The target is a DUF5678 domain-containing protein from the TACK group.

Target sequence: MSAVRDLLEYRRARLWFINNKERIRGSFSGKYVAILGERVIDNDSDKFLLIQRLWSRGIFPGPVLIERVD

Starting antibody Fv, with heavy chain (HC) and light chain (LC) each numbered sequentially: VH: EVQLQQSGAELVRPGSSVKISCKGSGYTITRNFINWVKQRPGQGLEWIGQILPEEGITNYNGKFKGKATLTADKSSSTAYMQLSSLTSEDSAVYFCASIYGPENFGLDFWGQGTSVTVSS VL: DIVLTQSPASLTVSLGQRATISCRASESVSSFGISFLHWYQQKPGQPPKLLIYRASNLASGIPARFSGSGSRTDFTLTINPVEADDVATYYCQQNLKGRATFGGGTKLEIK

The predicted pose of the binder on its target:
Amino acid sequence: MSAVRDLLEYRRARLWFINNKERIRGSFSGKYVAILGERVIDNDSDKFLLIQRLWSRGIFPGPVLIERVD
Amino acid sequence: EVQLQQSGAELVRPGSSVKISCKGSGYTITRNFINWVKQRPGQGLEWIGQILPEEGITNYNGKFKGKATLTADKSSSTAYMQLSSLTSEDSAVYFCASIYGPENFGLDFWGQGTSVTVSS
Amino acid sequence: DIVLTQSPASLTVSLGQRATISCRASESVSSFGISFLHWYQQKPGQPPKLLIYRASNLASGIPARFSGSGSRTDFTLTINPVEADDVATYYCQQNLKGRATFGGGTKLEIK
């Protein structure tokens, strides 16, 4: 059950990112963003610091989408 | 500086319980998982579980479910592990460990260990 | 759970030689280009000490003669040259998800 829910959450984040890419670029250009559901929940220009925070909170690895914003 | 100080050695009887403490100093300890590791004499390292004190989130090695219970007190920066229904198999040194350094995903801070001896 | 298999279980080398220790994971311990595989040294009566984090990064205060390599499922710790202070047991550990595991350990001895 949790694996299916994780897949659905990841897909939701992916679709949201695609549909909002230009707005996200306006706010987060040059950074990595963490997306859970339909929200940017954290960001950092350093991907290791971002992932360490998510990992230490039990969010990573999980249904969180991590993307570089150009 | 981050330090992990564990409670002292325990000599206990079979069937009893023991509670081991791991006190941290330094504010990063509450935002990172505190891990617990067992080592029997002459044996390797065995991961028991972890607790994220800020959120109360726990994860256990299935082997230790029902044996170990992890709790934390954020106000005192102290994590606890209770071992229940003790047998001779529980005689070991128990370590707590955590992450401190930036971008460091390895356990870079370790307590000194707590020896638990279960004697009949 | 992800099983880590270390080889060899024990290793004897001469001072000044190279020591190589292998750790193989039953499934990938890498995600988003990060390997959640770490190496520890433990001497008798002491807690483990972090040597290498994220497969290849030298921990603070660790001499450069220690190095790590590998990704996904196959990892290597290398000590070159081996010195007398390196007599210890070495463990790999993964913590990719909420359930960490350790390898069985490799005891290093000097001839």

All structures and binding outcomes here are computed predictions, and none has been measured in an experiment.

The first mutant combines HC E103->V, LC N95->T and LC K97->A, and scores below the starting design. Originally, HC E103 rests on target F48, close to the like charge of target D46, while LC N95 contacts target W55 and forms a backbone hydrogen bond with it. LC K97 only grazes target P61. The mutant has no reliable pose, so its contacts cannot be read. The starting sequence remains the working design.

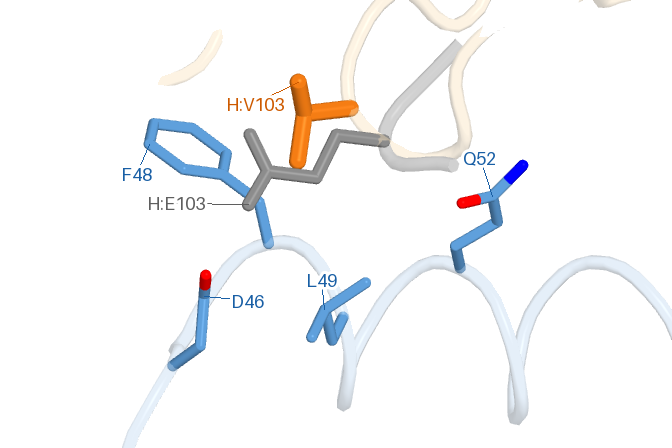
HC E103->V beside target D46, F48, L49 and Q52, with the old side chain gray, the new one orange and target residues blue. These views use one predicted model apiece and draw its polar contacts as dashes; only those that persist from model to model count as bonds in the text.

With HC E55->D, HC E103->R and LC S30->T, predicted affinity increases. HC R103, in CDR-H3, keeps the contact with target F48 and forms a salt bridge with target D46. Arginine suits such a site, offering a hydrocarbon stem to the ring and a positive tip to the carboxylate. The other two positions have no stable target contact before or after, so the charge reversal is the likeliest cause, though it is not tested alone. All three mutations enter the working design.

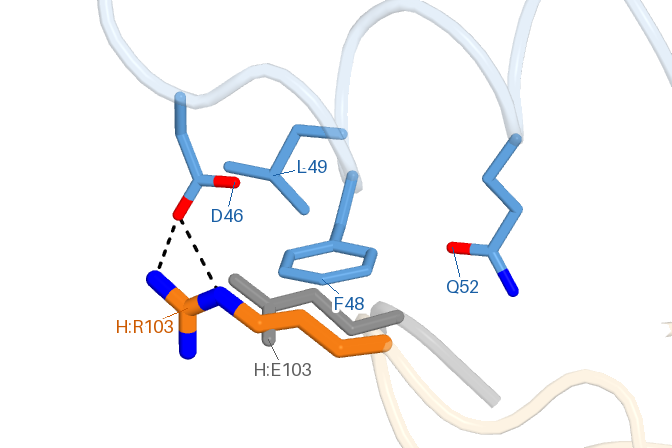
HC E103->R with target D46, F48, L49 and Q52.

A mutant carrying HC F33->Q, HC R103->M and LC L96->V ranks worse than the working design. Methionine still lies against target F48 but has no charge to pair with target D46. The shorter LC V96 retains the backbone hydrogen bond to target W55 yet no longer reaches target P61, and HC position 33 trades target S56 for W55. The lost salt bridge and the lost packing may both contribute.

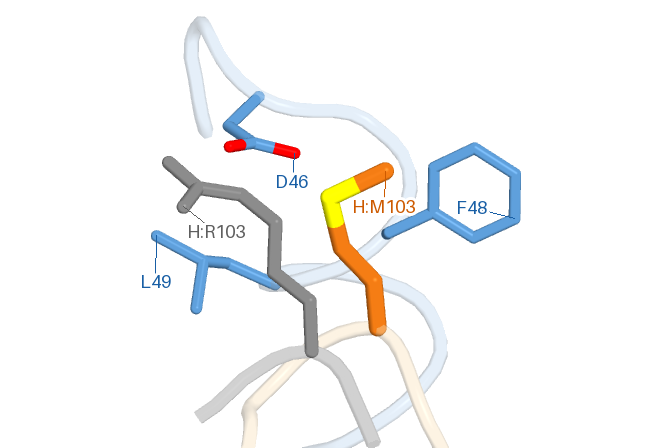
HC R103->M with target D46, F48 and L49.

Under HC R103->S, LC S31->T and LC K97->L, predicted affinity decreases sharply, and no dependable complex emerges. In the working design, LC S31 touches target F60 and LC K97 touches target P61. Serine at HC position 103 is uncharged and probably too short to replace arginine against target D46 and F48, but its share of the loss is unknown.

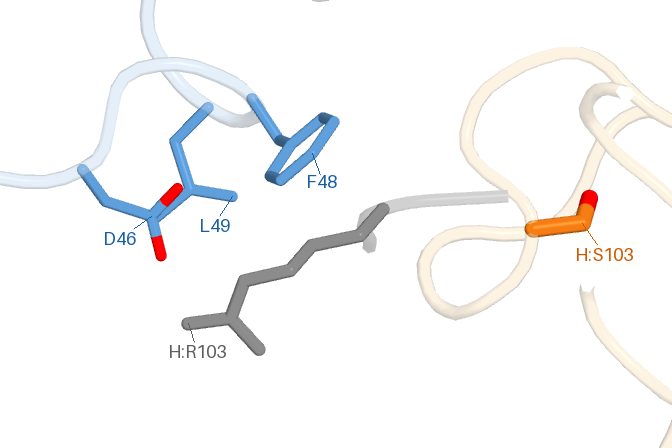
HC R103->S, overlaid on the working design's pose, with target D46, F48 and L49.

The combination of HC I99->L, LC F32->L and LC R54->I is inferior by the score. HC position 99 still meets target W55, and LC position 54 still meets target F48. The visible loss is in CDR-L1, where LC F32 spans target I51, F60 and I66, and the smaller leucine gives up I51. This hydrophobic patch may need the breadth of a phenyl ring. A backbone hydrogen bond appears between HC G101 and target Q52 without making up the difference.

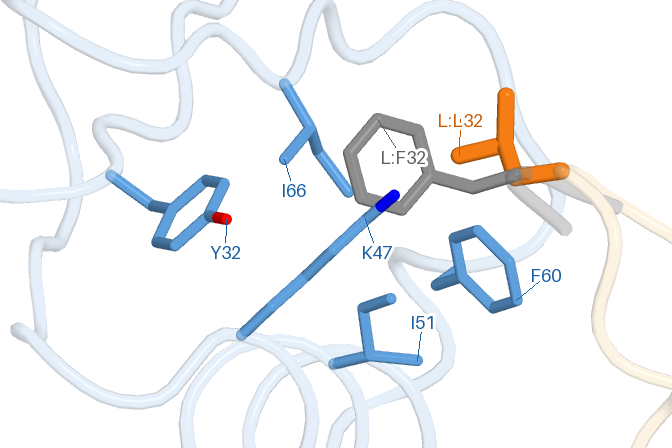
LC F32->L with target Y32, K47, I51, F60 and I66.

HC R103->E, HC N104->I and HC F105->M together score far below the working design. Glutamate keeps target F48 but forfeits the salt bridge. HC F105 lies along the target helix over I51, Q52 and W55, whereas the narrower methionine misses I51. HC position 104 makes no lasting contact in either form. LC L96 also loses its backbone hydrogen bond to target W55, suggesting that changes in CDR-H3 can unsettle the neighboring light chain.

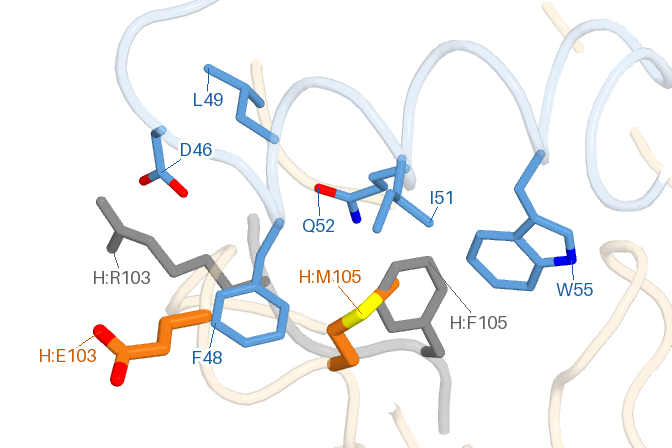
HC F105->M and HC R103->E with target D46, F48, L49, I51, Q52 and W55.

The mutant with HC E54->R, HC R103->E and LC S35->N ranks worse. The salt bridge to target D46 disappears, while HC R54 forms another with target D42, at the price of lying against the positively charged target R53. LC position 35 remains uninvolved. The antibody shifts: HC R31, L52 and P102 pick up target L49, R53 and F48 respectively, but LC S31 and F32 leave target F60, and LC F32 also leaves target I66. The new contacts appear to be a poor exchange for the old.

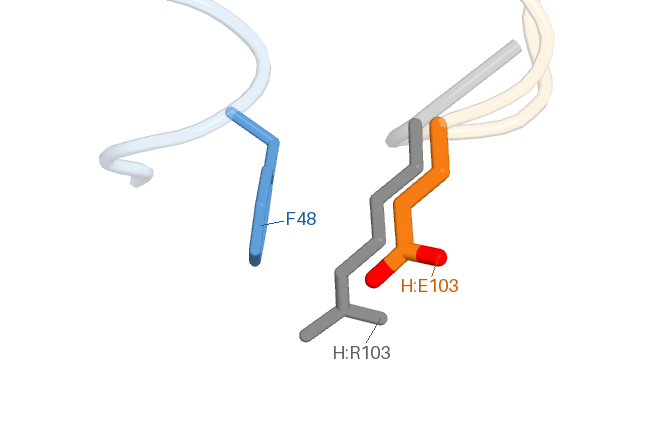
HC R103->E with target F48, the earlier antibody overlaid on the new pose.

Predicted affinity decreases with HC R103->E, LC T30->S and LC G98->A. LC position 30 has no persistent contact either way, and LC position 98 loses only a glancing touch on target W55. HC E103 again contacts target F48 without pairing with target D46. Because so little else changes at the interface, this comparison supports a preference for positive charge here, although losing a flexible glycine could also matter.

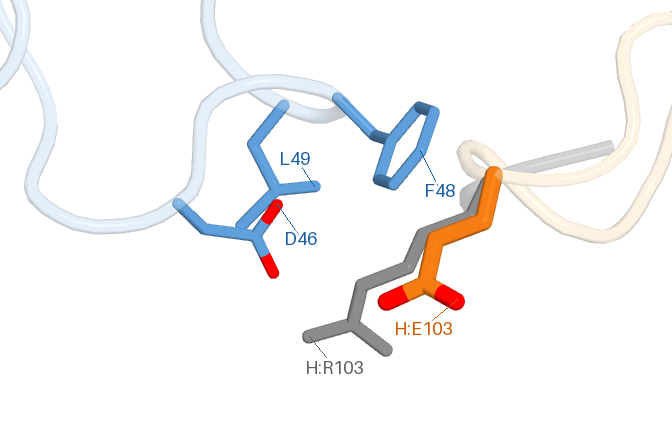
HC R103->E with target D46, F48 and L49.

Mutating HC F33->Y, HC F105->L and LC R54->Y gives a design that is markedly inferior by the score. The original residues contact target S56, the I51/Q52/W55 helix face and F48, respectively. The mutant's placement is too uncertain to show which contacts survive. Leucine may cover the helix less well than phenylalanine, but either new tyrosine could also be responsible.

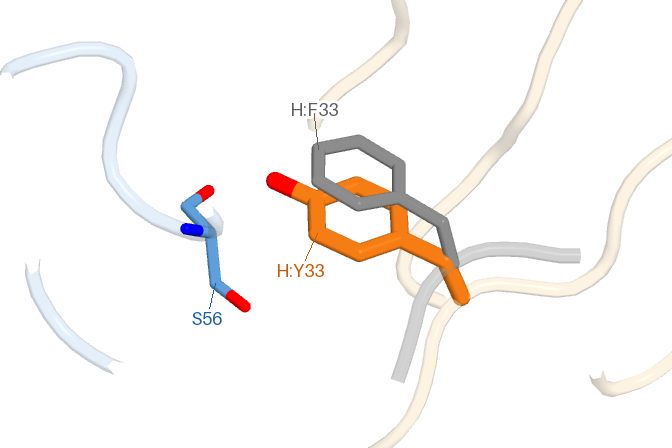
HC F33->Y, overlaid on the working design's pose, with target S56.

The light-chain set LC R54->S, LC N95->F and LC L96->I scores below the working design. Serine falls short of target F48, which the long arginine reaches. Both CDR-L3 positions keep their packing partners, target W55 and P61, and their backbone hydrogen bonds to W55. Elsewhere HC F33 leaves target S56, while HC G101 gains a backbone hydrogen bond to target Q52, HC R103 reaches target L49 and LC S31 reaches target P61. Additional contacts evidently do not guarantee a better prediction.

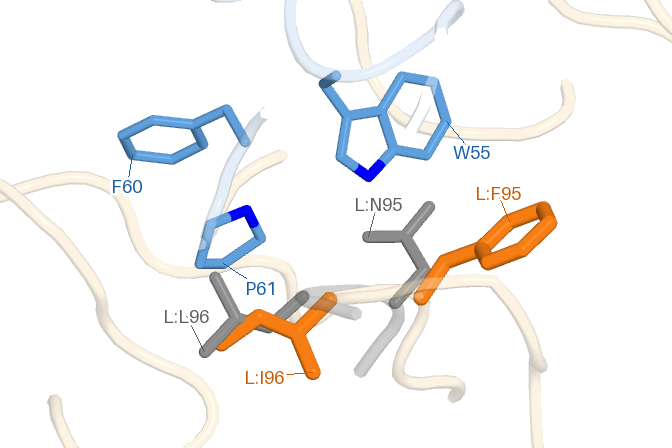
LC L96->I and LC N95->F with target W55, F60 and P61.

With HC F105->D, LC F36->L and LC G98->N, the design ranks much worse and lacks a trustworthy pose. In the working design, both phenylalanines press on target W55, with LC F36 also touching target F60, while LC G98 just brushes W55. Removing both rings and putting a carboxylate against a largely nonpolar surface would be expected to cost both packing and desolvation energy.

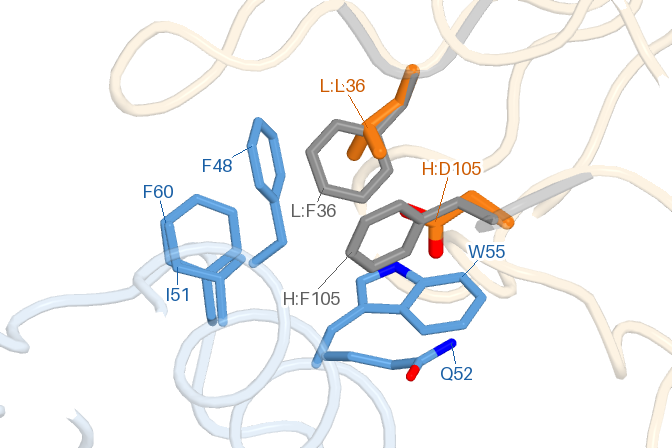
HC F105->D and LC F36->L, overlaid on the working design's pose, with target F48, I51, Q52, W55 and F60.

For LC S31->N, LC L96->M and LC G98->Y, predicted affinity decreases. LC N31 adds target P61 to its contact with F60, and LC Y98 reaches target G58. LC M96 stays on target P61, but the backbone hydrogen bond to target W55 is gone. A side-chain change can break such a bond by moving the loop, and that loss may outweigh the extra packing.

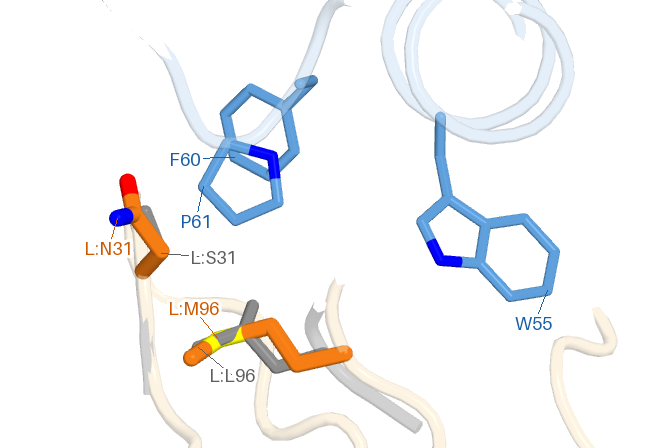
LC L96->M and LC S31->N with target W55, F60 and P61.

A mutant bearing HC F33->L, LC F32->M and LC F36->Y scores far below the working design. Its binding mode is unresolved. The original rings collectively cover target S56, I51, F60, I66 and W55. Two become aliphatic, and the third gains a hydroxyl that may be hard to accommodate between target W55 and F60. General hydrophobicity seems insufficient without the matching shapes.

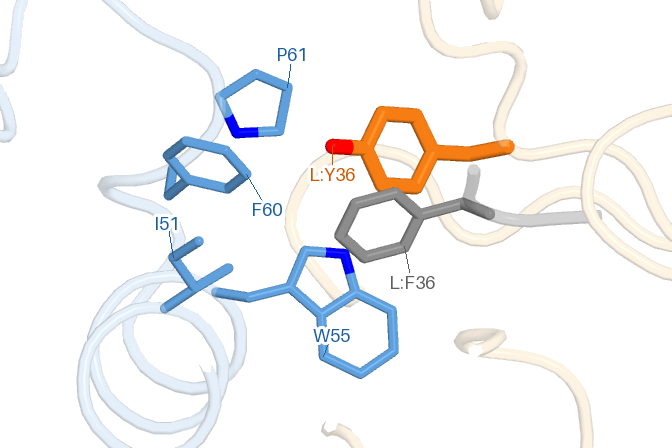
LC F36->Y with target I51, W55, F60 and P61.

The trio HC F33->I, HC L52->F and LC S31->P is inferior by the score. HC position 33 moves from target S56 to W55, and HC F52 settles on S56, which leucine scarcely reaches. LC P31 contacts target P61 as well as F60, but its neighbor LC F32 loses target I66. Proline restricts the backbone and may alter how CDR-L1 presents that ring.

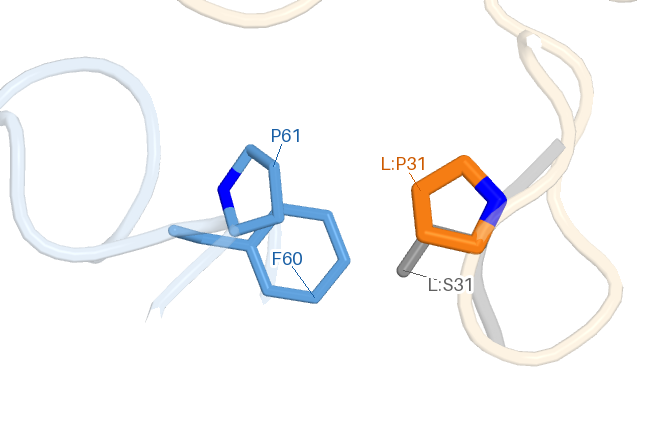
LC S31->P with target F60 and P61.

Introducing LC S31->L, LC F32->W and LC L96->W causes a large decrease in predicted affinity. All three enlarge side chains that already touch the target around F60 and P61. Crowding is a plausible explanation, though without a credible pose no particular clash can be identified.

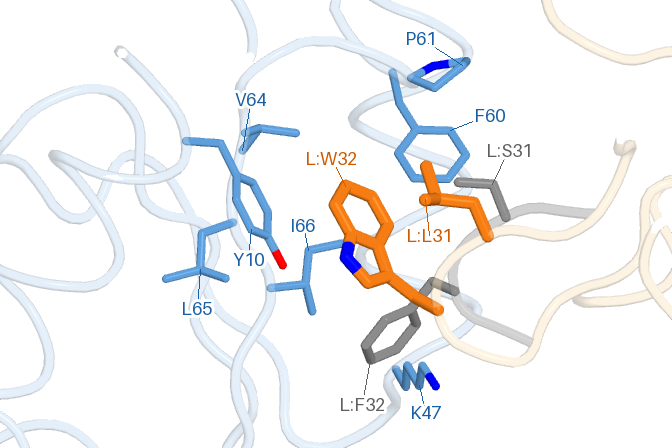
LC F32->W and LC S31->L with target Y10, K47, F60, P61, V64, L65 and I66.

The mutant with HC T28->N, HC E54->I and HC G101->I scores far above the working design. None of the new residues holds a stable target contact, and HC position 101 even gives up its faint touch on target Q52. Nearby, however, HC P102 now rests on target Q52 and HC R103 extends to target L49. Replacing glycine with a branched residue may steady CDR-H3, but the contacts do not fully explain the gain or assign it to one mutation. All three are carried into the working design.

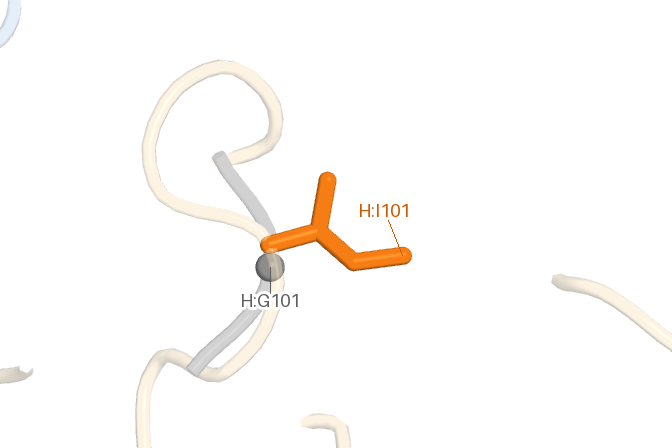
HC G101->I, with no target residue near enough to be drawn.

Against this updated design, HC R103->D, LC I34->L and LC N95->D rank far worse, with no well-defined pose. The mutations affect the arginine's contacts with target D46, F48 and L49, the packing of LC I34 on target F48, and the contacts of LC N95 with target W55. One new aspartate would probably repel target D46, and the other would put charge beside an aromatic ring.

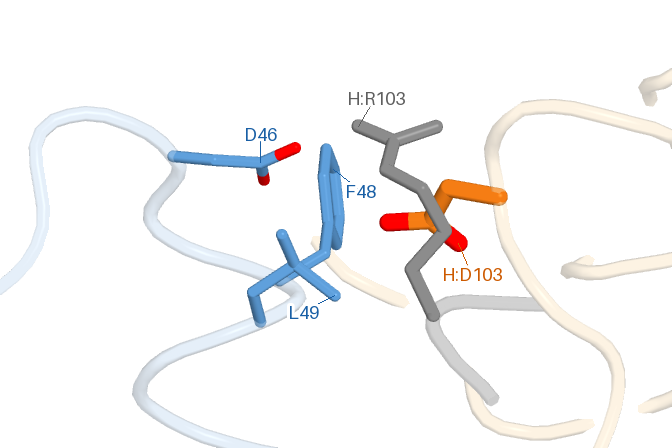
HC R103->D, overlaid on the working design's pose, with target D46, F48 and L49.

The best design overall carries HC T28->N, E54->I, E55->D, G101->I and E103->R, together with LC S30->T. It ranks far better than the start and has a confidently predicted interface.

Final sequence: VH: EVQLQQSGAELVRPGSSVKISCKGSGYNITRNFINWVKQRPGQGLEWIGQILPIDGITNYNGKFKGKATLTADKSSSTAYMQLSSLTSEDSAVYFCASIYIPRNFGLDFWGQGTSVTVSS VL: DIVLTQSPASLTVSLGQRATISCRASESVTSFGISFLHWYQQKPGQPPKLLIYRASNLASGIPARFSGSGSRTDFTLTINPVEADDVATYYCQQNLKGRATFGGGTKLEIK

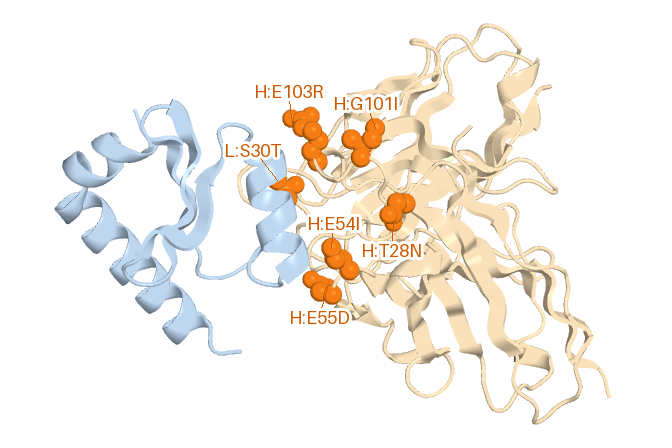
The final complex, with the target pale blue, the antibody pale orange and side chains that differ from the start as orange spheres.

The predictions favor a binder that covers the target's helix from F48 to S56 and the adjacent F60, P61 and I66 with closely fitted, largely hydrophobic side chains, and that meets target D46 with a positive charge. Arginine at HC position 103 supplies that charge while lying across target F48 and L49. Phenylalanine is favored at HC 105 over target I51, Q52 and W55, at HC 33 by target W55 and S56, at LC 32 against target I51, F60 and I66, and at LC 36 between target W55 and F60. HC I99 adds packing on target W55, and LC I34 and R54 do so on target F48. LC N95 and L96 provide backbone hydrogen bonds to target W55, with a small LC S31 beside target F60.

The predictions disfavor acidic or neutral replacements for HC R103, replacement of the interface phenylalanines, extra bulk around target F60 and P61, and changes that disturb the CDR-L3 hydrogen bonds. These preferences are inferred from grouped mutations. Within that limit, they favor preserving the aromatic core, complementing the charge at its edge, and exploring loop positions that make little direct contact.